Scientist: The target is the phage PhiH1 repressor protein from Natrialbaceae, possibly just one domain of it, and the binder is a nanobody.

Target sequence: MTDDDAEWMAPIDEELLELLRDEELFMPDQLAEEVEPRAPHVAYRCRELAKYGLATKHAMGMYDLSELGERYLAGDIDPSELEPEDA

Starting nanobody: QVQLVESGGGSVQAGGSLRLSCAASGSTSSLDSMGWFRQAPGKEREGVAALVVETGRTYYANSVKGRFTVSLDNAKNTVYLQMNSLKPEDTALYYCAAGLSSKSPPYSGGYVNYWGQGTQVTVSA

Predicted structure:
Amino acid sequence: MTDDDAEWMAPIDEELLELLRDEELFMPDQLAEEVEPRAPHVAYRCRELAKYGLATKHAMGMYDLSELGERYLAGDIDPSELEPEDA
Amino acid sequence: QVQLVESGGGSVQAGGSLRLSCAASGSTSSLDSMGWFRQAPGKEREGVAALVVETGRTYYANSVKGRFTVSLDNAKNTVYLQMNSLKPEDTALYYCAAGLSSKSPPYSGGYVNYWGQGTQVTVSA
Repeated sequence: MTDDDAEWMAPIDEELLELLRDEELFMPDQLAEEVEPRAPHVAYRCRELAKYGLATKHAMGMYDLSELGERYLAGDIDPSELEPEDA
Repeated sequence: QVQLVESGGGSVQAGGSLRLSCAASGSTSSLDSMGWFRQAPGKEREGVAALVVETGRTYYANSVKGRFTVSLDNAKNTVYLQMNSLKPEDTALYYCAAGLSSKSPPYSGGYVNYWGQGTQVTVSA
């Protein structure tokens, strides 16, 4: 099993975080063009990643990778220890 | 509260360029993001380009990447949209947009909180 075996995570999450590494902002519909799940599922996962702090949700529905998300991709954190924020 | 005033719209031939400006005034210190949306007749409003004020990171719709550049002059609280290699399908009413930081409850992030009145861009074949 992968390093992301936290129960709150979905299999697509790591791929989404990798797409967000580009130092750019993305909307979920744009990310959905690069992955197999449909856009509504991608939007749901982006919100979940932001709730757990791995992505940052900006105004206008734009996302980028958070500092914590960078550390997750580097293998520096245990995602099962993360707690969601209500937003 | 924030007011947004667009300028720079107009008519141009395909292949031409235009530069839009949007000056923000009022309580601008809490803004997270500024950018541009557009709406063509009979279509839904869509995001074109935007940036996060604090970091300068940018968003571009796939249809405008490589042709449009969004930028911010922090000293003037003014966001610009440089539009190059314009196509007839870029014809639309362009709106300046701004949103508040998600770190400022109760003003939840993720939305456009302020809209300008729009400036028309028309690109002839």

The structures and the outcomes discussed here are all computed, not measured, so experiments could tell a different story about binding. The first variant carries D32S/S33A/R57K/S102L. In CDR1, the binder's D32 hydrogen-bonds to the target's H58 and to the backbone of A59, while S33 lies against M60. In CDR2, R57 sits over E23, L25 and D64 and forms a salt bridge with D64. S102, in CDR3, only grazes the target's K57. How does the set fare?

Colleague: It ranks higher than the start, so all four substitutions carry forward and this variant becomes the incumbent, the best design so far. S32 gives up both hydrogen bonds and makes only slight contact with A59. A33 now rests on A59 and M60, and K57 keeps the salt bridge with D64 while reaching E23, E24 and L25. L102 covers the target's K57 and H58. A likely reason is that the added nonpolar contact from A33 and L102 outweighs the lost hydrogen bonds, but the four came together, so none can claim the credit.

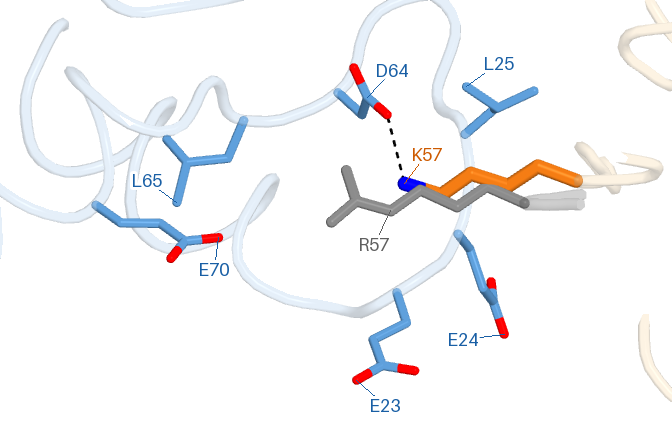
Close-up of R57K, with the old side chain in gray, the new one in orange and target residues including E23, E24, L25 and D64 in blue. Dashes in these pictures mark polar contacts in a single prediction; only those that persist from model to model count as bonds in the text.

Scientist: Next, S32R/G35I/G110S/Y111R on that incumbent. S32 has its slight contact with A59, and G35, also in CDR1, lightly meets M60. In CDR3, G110 pairs backbone to backbone with M60 and G61, and Y111 brushes M60. Does the interface tolerate two arginines?

Colleague: By the score this variant is far inferior, and the incumbent stays. The model finds no placement it trusts, so there are no new contacts to read. One plausible cause is size: G35 and G110 have no side chains, and both substitutions add one close to the target. The arginines may matter too; the set doesn't separate them.

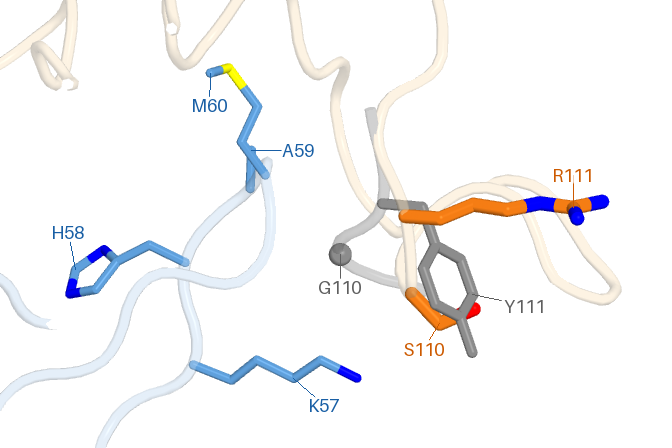
Close-up of G110S and Y111R, the variant laid onto the earlier design's pose, with target residues K57, H58, A59 and M60.

Scientist: Consider A33V/G35S/L100I/Y111W. A33 rests on A59 and M60, G35 and Y111 each touch M60 lightly, and L100 in CDR3 just reaches A59. These look like modest changes, apart from the tryptophan.

Colleague: Modest or not, the combination is predicted to be very harmful, and the incumbent is unchanged. Again the predicted placement can't be relied on, so the fate of each contact is unknown. Extra bulk in a close-fitting region, from V33 and W111 especially, is a reasonable suspicion, though no single substitution is isolated.

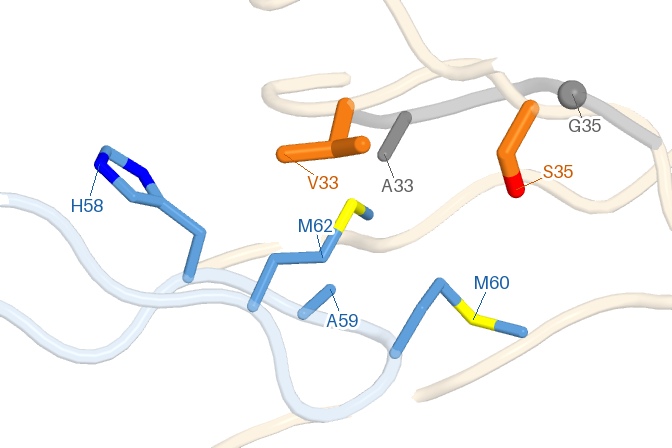
Close-up of A33V and G35S, with target residues H58, A59, M60 and M62.

Scientist: What about V52L/G99I/G109E/G110F? V52 in CDR2 lies against L25 and H58. G99 makes faint contact with A59 and M60, the backbone of G109 hydrogen-bonds to the target's K57, and G110 holds its backbone pairing with M60 and G61.

Colleague: This one ranks far lower, so nothing is carried forward. The modelled complex is too uncertain to show what replaces those contacts. Phenylalanine is a large ring to put where glycine has no side chain at all, so crowding around position 110 is a likely contributor, with three other changes alongside it.

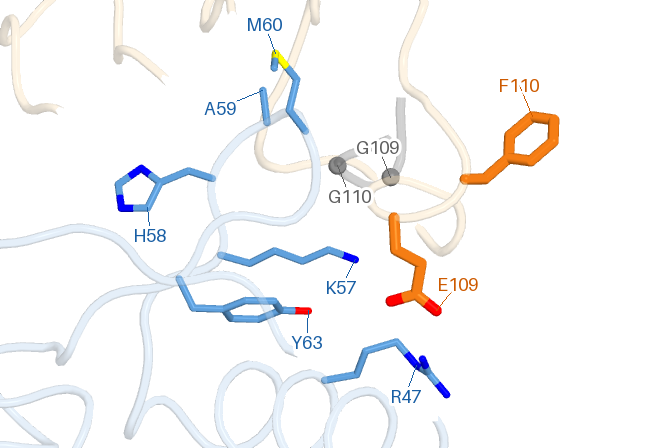
Close-up of G110F and G109E, the variant laid onto the earlier design's pose, with target residues including K57, H58, A59 and M60.

Scientist: Then G35I/V52I/A98G/G110R. G35 and A98 both touch M60 only slightly, V52 covers L25 and H58, and G110 has its backbone bonds to M60 and G61. V52I adds very little. Is the set harmless?

Colleague: No, it is far inferior by the score, and the incumbent holds its place. Once more the model can't settle on a dependable pose. Isoleucine at 35 and arginine at 110 each put a sizeable side chain where there was none, which probably strains the fit. Whether V52I would be harmless alone is not shown.

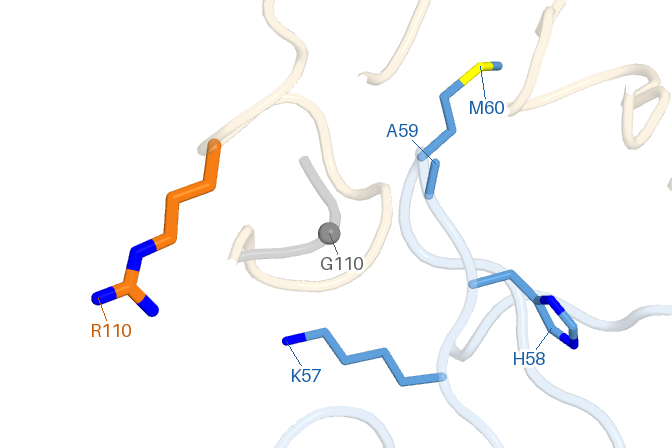
Close-up of G110R, the variant laid onto the earlier design's pose, with target residues K57, H58, A59 and M60.

Scientist: Staying in CDR3, take A97G/G99S/G109R/V112I. A97 and G99 make light contact with M60, and G99 also with A59. The backbone of G109 bonds to the target's K57, and V112 lies firmly against M60.

Colleague: Predicted to be strongly harmful. The incumbent remains, and no trustworthy contacts emerge for the new residues. Like charges are one candidate: R109 would bring a positive side chain close to the target's positive K57. The other three changes could contribute as well.

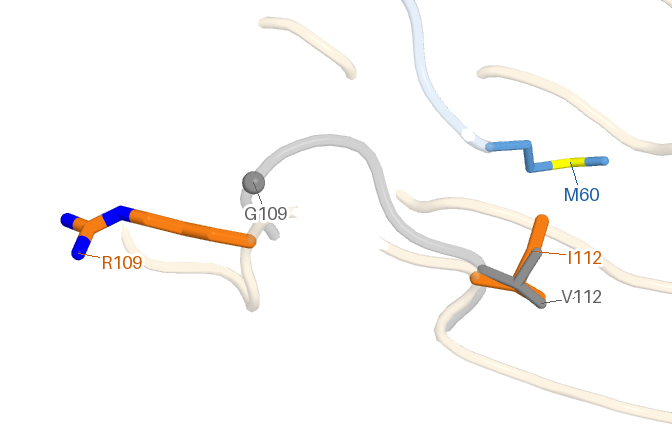
Close-up of G109R and V112I, the variant laid onto the earlier design's pose, with target residue M60.

Scientist: Here is A33I/A98L/L102E/V112K. A33 rests on A59 and M60, A98 meets M60 lightly, L102 covers the target's K57 and H58, and V112 lies on M60. Could E102 pair with that lysine?

Colleague: It doesn't in the model, and the variant ranks far lower, leaving the incumbent in place. The nanobody shifts on the target. I33 still rests on A59 and M60, and L98 still only skims M60, but E102 and K112 have no steady contact with the target. The binder's F37 and A97 gain contact with M60, and F37 also with M62, while G110 loses its backbone bond to M60. The likeliest reading is that swapping two nonpolar side chains for charged ones costs more than the shifted pose recovers.

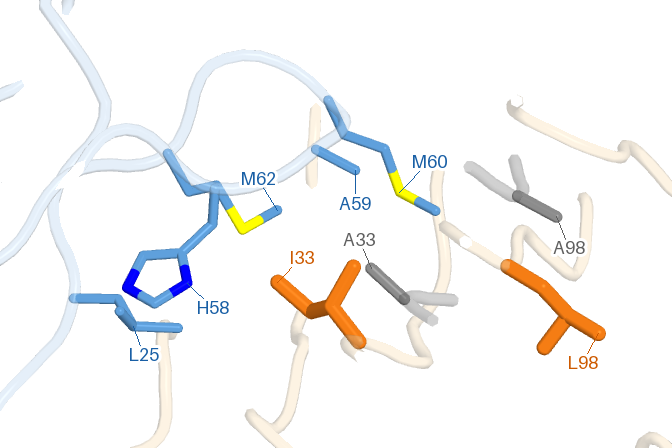
Close-up of A33I and A98L, with target residues L25, H58, A59, M60 and M62.

Scientist: Next comes A50Q/T58I/Y111D/V112L. The binder's A50, in CDR2, sits against M62. T58 pairs backbone to backbone with L25, Y111 brushes M60, and V112 lies on M60.

Colleague: By a wide margin, the incumbent is superior by the score. The predicted complex is not firm enough to say where the new side chains go. Glutamine is larger and more polar than alanine, so it probably suits the space beside M62 poorly, though the blame can't be assigned to it alone.

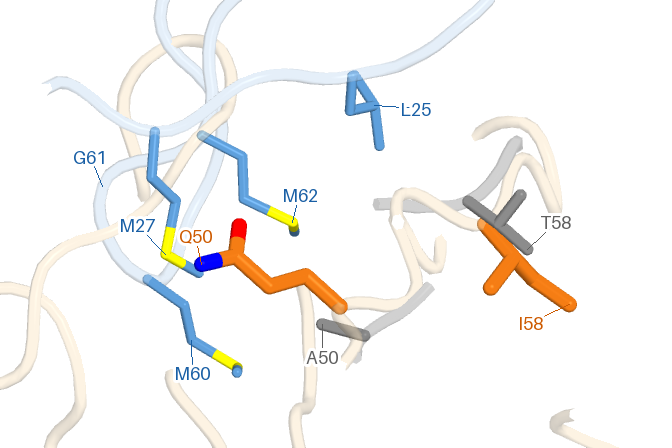
Close-up of T58I and A50Q, the variant laid onto the earlier design's pose, with target residues L25, M27, M60, G61 and M62.

Scientist: And S32L/A33G/A98T/L100F? S32 and L100 touch A59 slightly, A98 touches M60 slightly, and A33 rests on both. This set adds bulk at some positions and removes it at 33.

Colleague: It is predicted to be very harmful, and the incumbent is kept. The placement is unreliable, so no replacement contacts can be named. Glycine at 33 has no side chain to cover A59 and M60, which may account for part of the loss; the larger residues at 32 and 100 may account for more.

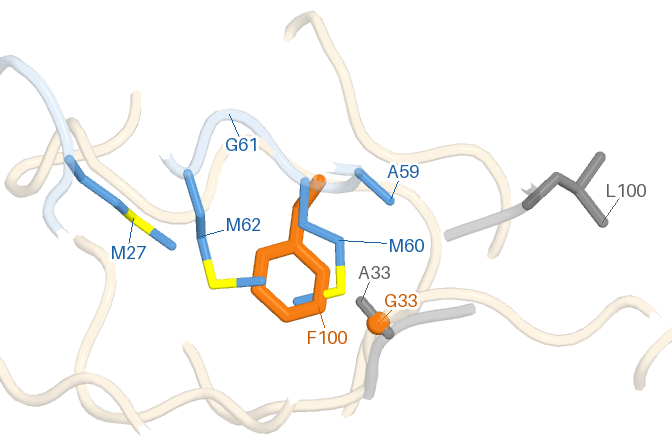
Close-up of A33G and L100F, the variant laid onto the earlier design's pose, with target residues M27, A59, M60, G61 and M62.

Scientist: Now L51I/K57Q/G99R/G110A. L51 in CDR2 barely reaches M62. The binder's K57 sits over E23, E24 and L25 with its salt bridge to D64. G99 lightly meets A59 and M60, and G110 pairs with M60 and G61 through its backbone.

Colleague: The variant falls far below the incumbent in rank, so the incumbent continues. There is no dependable pose to compare. Glutamine is polar but uncharged, so it cannot make the salt bridge with D64, a probable cost in this acidic patch. G99R and G110A also add side chain near the target, so the cause remains shared.

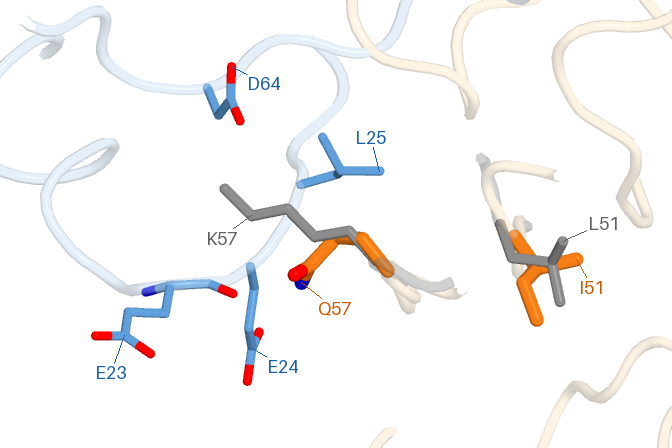
Close-up of K57Q and L51I, the variant laid onto the earlier design's pose, with target residues E23, E24, L25 and D64.

Scientist: A smaller set: A33R/G99A. A33 rests on A59 and M60, and G99 makes faint contact with the same two residues.

Colleague: Only two substitutions, yet the result is far inferior by the score, and the incumbent stands. The model offers no settled position for either residue. Arginine is long and charged, a poor match for the nonpolar side chains of A59 and M60, so it is the likelier problem. G99A has not been separated from it.

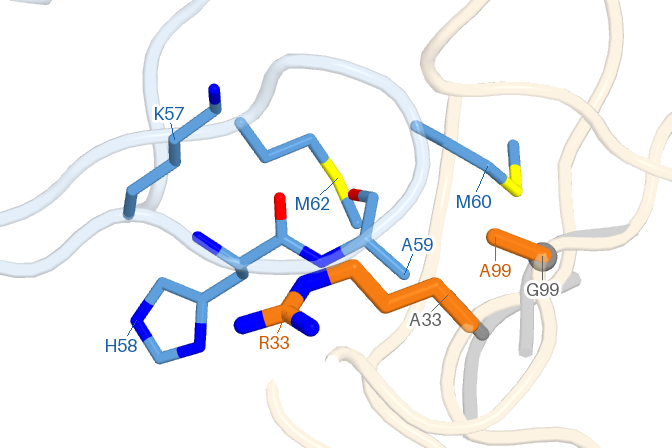
Close-up of A33R and G99A, the variant laid onto the earlier design's pose, with target residues K57, H58, A59, M60 and M62.

Scientist: What does M34R/T58R/G110D/Y111W do? M34 in CDR1 and Y111 each touch M60 slightly, T58 pairs its backbone with L25, and G110 pairs its own with M60 and G61.

Colleague: It ranks far lower, and none of the four is adopted. The predicted pose is again too doubtful to interpret. Replacing nonpolar M34 with a charged arginine near M60 is one reasonable explanation, and a side chain at 110 is another.

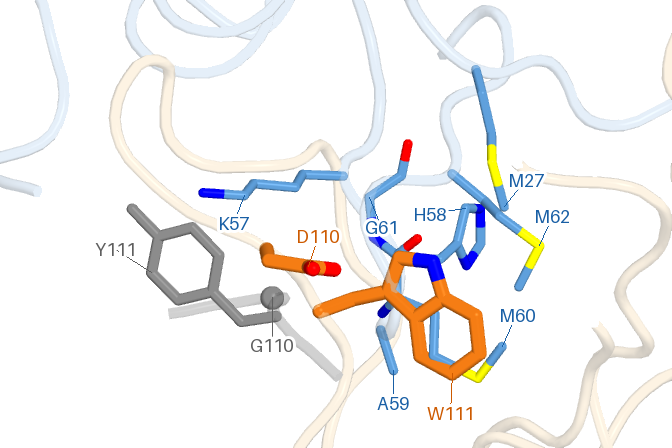
Close-up of G110D and Y111W, the variant laid onto the earlier design's pose, with target residues including K57, H58, A59, M60 and G61.

Scientist: Then V53I/E54S/G109D/Y111E. V53 and E54, in CDR2, have no steady contact with the target. The backbone of G109 hydrogen-bonds to the target's K57, and Y111 brushes M60.

Colleague: This set is predicted to be helpful, and it becomes the new incumbent with all four substitutions. The contacts hardly move: I53 and S54 still stand clear of the target, D109 keeps the backbone bond to K57, and E111 still only brushes M60. L102 now also rests on A59. D109 does place a negative charge near the target's positive K57, which may help, but the contacts don't really explain the gain.

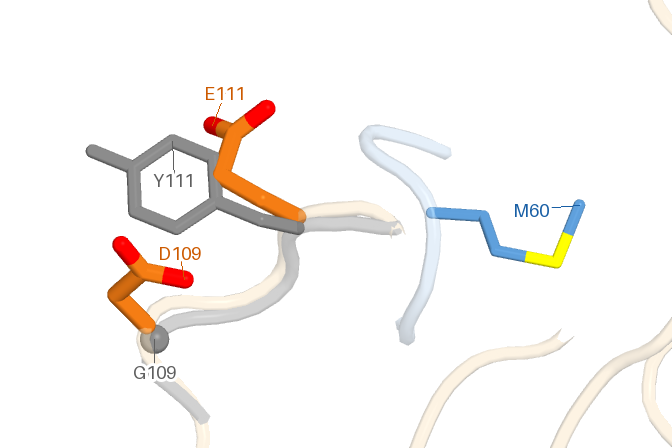
Close-up of G109D and Y111E, with target residue M60.

Scientist: On that incumbent, try L51F/D109L/E111P/V112Y. L51 barely reaches M62, D109 bonds to the target's K57 through its backbone, E111 brushes M60, and V112 lies on M60.

Colleague: Far inferior by the score, so the incumbent stays. No believable set of contacts comes out of the model. Tyrosine is much larger than valine, and crowding against M60 is a fair guess, with proline's rigidity at 111 a further possible burden.

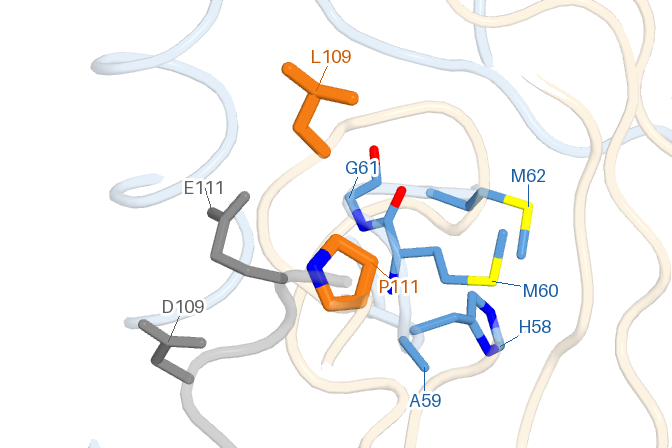
Close-up of D109L and E111P, the variant laid onto the earlier design's pose, with target residues H58, A59, M60, G61 and M62.

Scientist: Back in CDR1, M34F/G35W changes two neighbours that each make only light contact with M60. Would aromatic rings gain more?

Colleague: They are predicted to be very harmful together, and the incumbent is retained. The pose loses the model's confidence, so any gain in contact can't be claimed. Tryptophan is the largest side chain and glycine has none, so G35W probably leaves too little room.

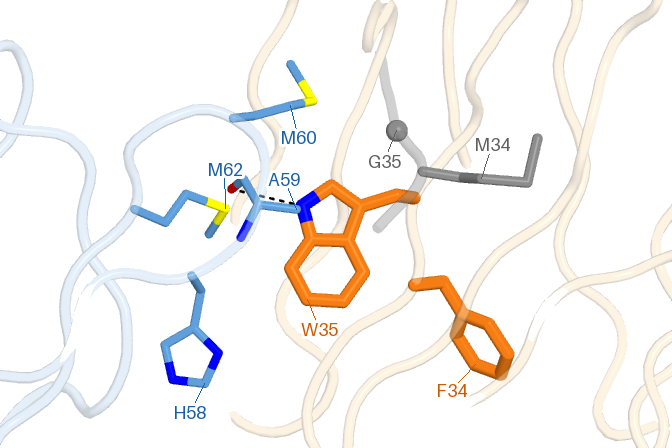
Close-up of G35W and M34F, with target residues H58, A59, M60 and M62.

Scientist: Consider S32G/A50L/D109N/V112I. S32 grazes A59, the binder's A50 sits against M62, D109 has its backbone bond to the target's K57, and V112 lies on M60.

Colleague: The set ranks far lower, and the incumbent is untouched. With the placement in doubt, new contacts can't be listed. Leucine is considerably bulkier than alanine, so A50L may crowd M62; D109N also removes a negative charge near the target's K57. The test can't tell these apart.

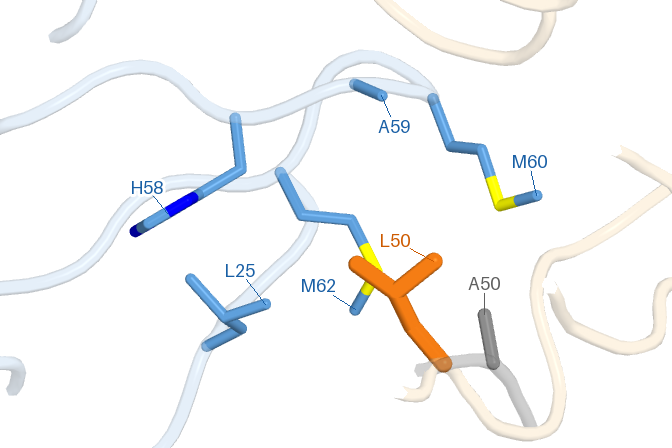
Close-up of A50L, with target residues L25, H58, A59, M60 and M62.

Scientist: Y59L/G110Y is a pair. Y59, in CDR2, spreads across L25, F26, M27, Q30 and M62, and G110 makes backbone bonds with M60 and G61.

Colleague: It is far inferior by the score, so Y59 and G110 stay in the incumbent. This time the interface can be read. L59 touches all five of the same residues, and Y110 keeps the backbone bond to G61 but not the one to M60. Elsewhere, T58 loses its backbone pairing with L25, N62 its hydrogen bond to Q30, and D109 its bond to K57. Tyrosine's bulk at 110 may disturb this network, though the loss of the aromatic ring at 59 could also count.

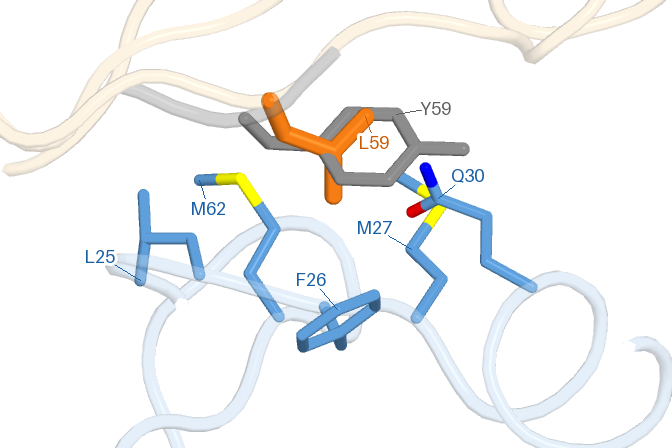
Close-up of Y59L, with target residues L25, F26, M27, Q30 and M62.

Scientist: Another pair, A33V/A97I. In the incumbent, A33 rests on M60 and A97 just meets it. Both substitutions stay nonpolar.

Colleague: The pair is predicted to be harmful, by a plain margin rather than a huge one, and the incumbent remains. V33 reaches H58, A59 and M62, and I97 lies more fully on M60. But the nanobody shifts: the binder's K57 loses E24, Y59 loses F26, and F37 trades M27 for M60. Added bulk probably pushes the loops out of a better arrangement, so more local contact doesn't bring a better rank.

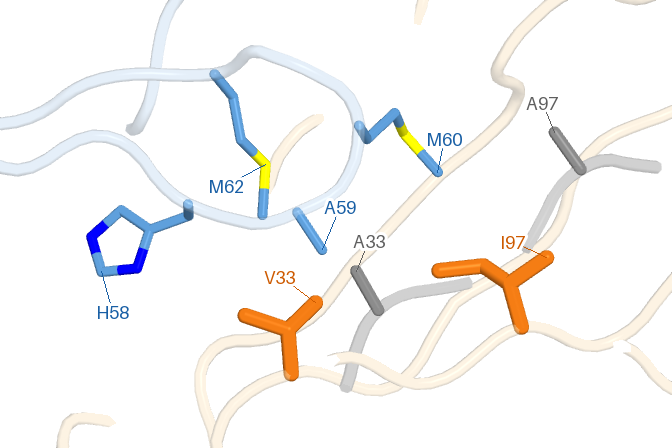
Close-up of A33V and A97I, with target residues H58, A59, M60 and M62.

Scientist: Now S104P/P106T, in a part of CDR3 where neither old residue has steady contact with the target.

Colleague: This variant ranks higher, and both substitutions join the incumbent. T106 hydrogen-bonds to E85 through both its backbone and its side chain, and P104 comes within slight reach of E85. Between them, the unchanged P105 now rests on E85 and A87, and A33 regains A59. Threonine's polar hydroxyl, which proline lacks, likely suits the charged E85, but S104P may help as well.

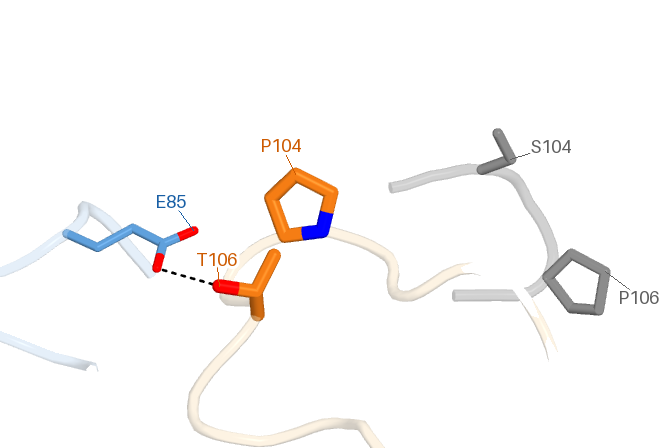
Close-up of P106T and S104P, the old binder laid onto the new pose, with target residue E85.

Scientist: Which design stands as the overall best?

Colleague: That last variant. It ranks far higher than the start, with a confidently predicted interface, and carries D32S/S33A/V53I/E54S/R57K/S102L/S104P/P106T/G109D/Y111E.

Final nanobody: QVQLVESGGGSVQAGGSLRLSCAASGSTSSLSAMGWFRQAPGKEREGVAALVISTGKTYYANSVKGRFTVSLDNAKNTVYLQMNSLKPEDTALYYCAAGLSLKPPTYSDGEVNYWGQGTQVTVSA

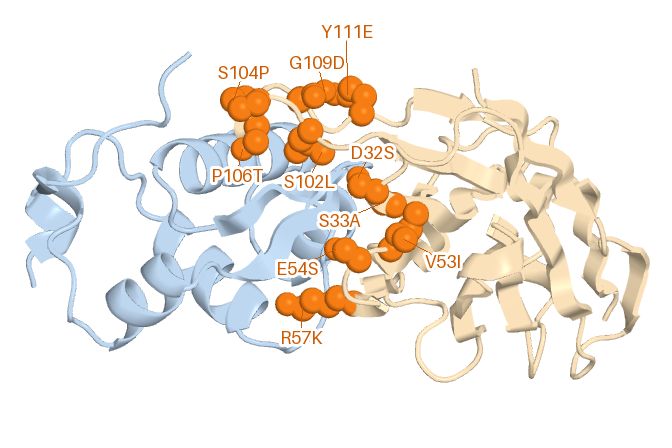
The whole final complex, with the target in pale blue, the binder in pale orange and the side chains that differ from the start as orange spheres.

Scientist: So what does this target want from a binder?

Colleague: The predictions favor small, nonpolar contact around the strand residues A59, M60 and M62. Alanine at 33 and 50 and valine at 112 supply it. Every replacement tried for those residues in the incumbent sits in a losing variant, larger or smaller at 33 and larger at 50 and 112, though always with company.

Glycine at 35 and 110 looks worth keeping. Each side chain tried there comes with a lower rank, and at 110 the backbone pairs with M60 and G61. Position 102 favors a nonpolar leucine over K57, H58 and A59; glutamate there loses contact.

The acidic patch of E23, E24 and D64 calls for a positive charge at 57. Arginine and lysine both make the salt bridge, while glutamine appears only in a losing set. K65 adds a salt bridge with E24 in the final model. Y59 spans L25 to M62, and leucine looks like a poor substitute even though it touches the same residues.

At the far end, E85 and A87 favor the P104, P105 and T106 stretch, where threonine offers hydrogen bonds. Aspartate is favored at 109, beside the target's K57, though glycine also works there in the earlier incumbent.

What to avoid is bulk or charge pushed in against M60, and judging a substitution by contact count alone. Most substitutions were tested in groups, so these are leanings, not proofs for single residues.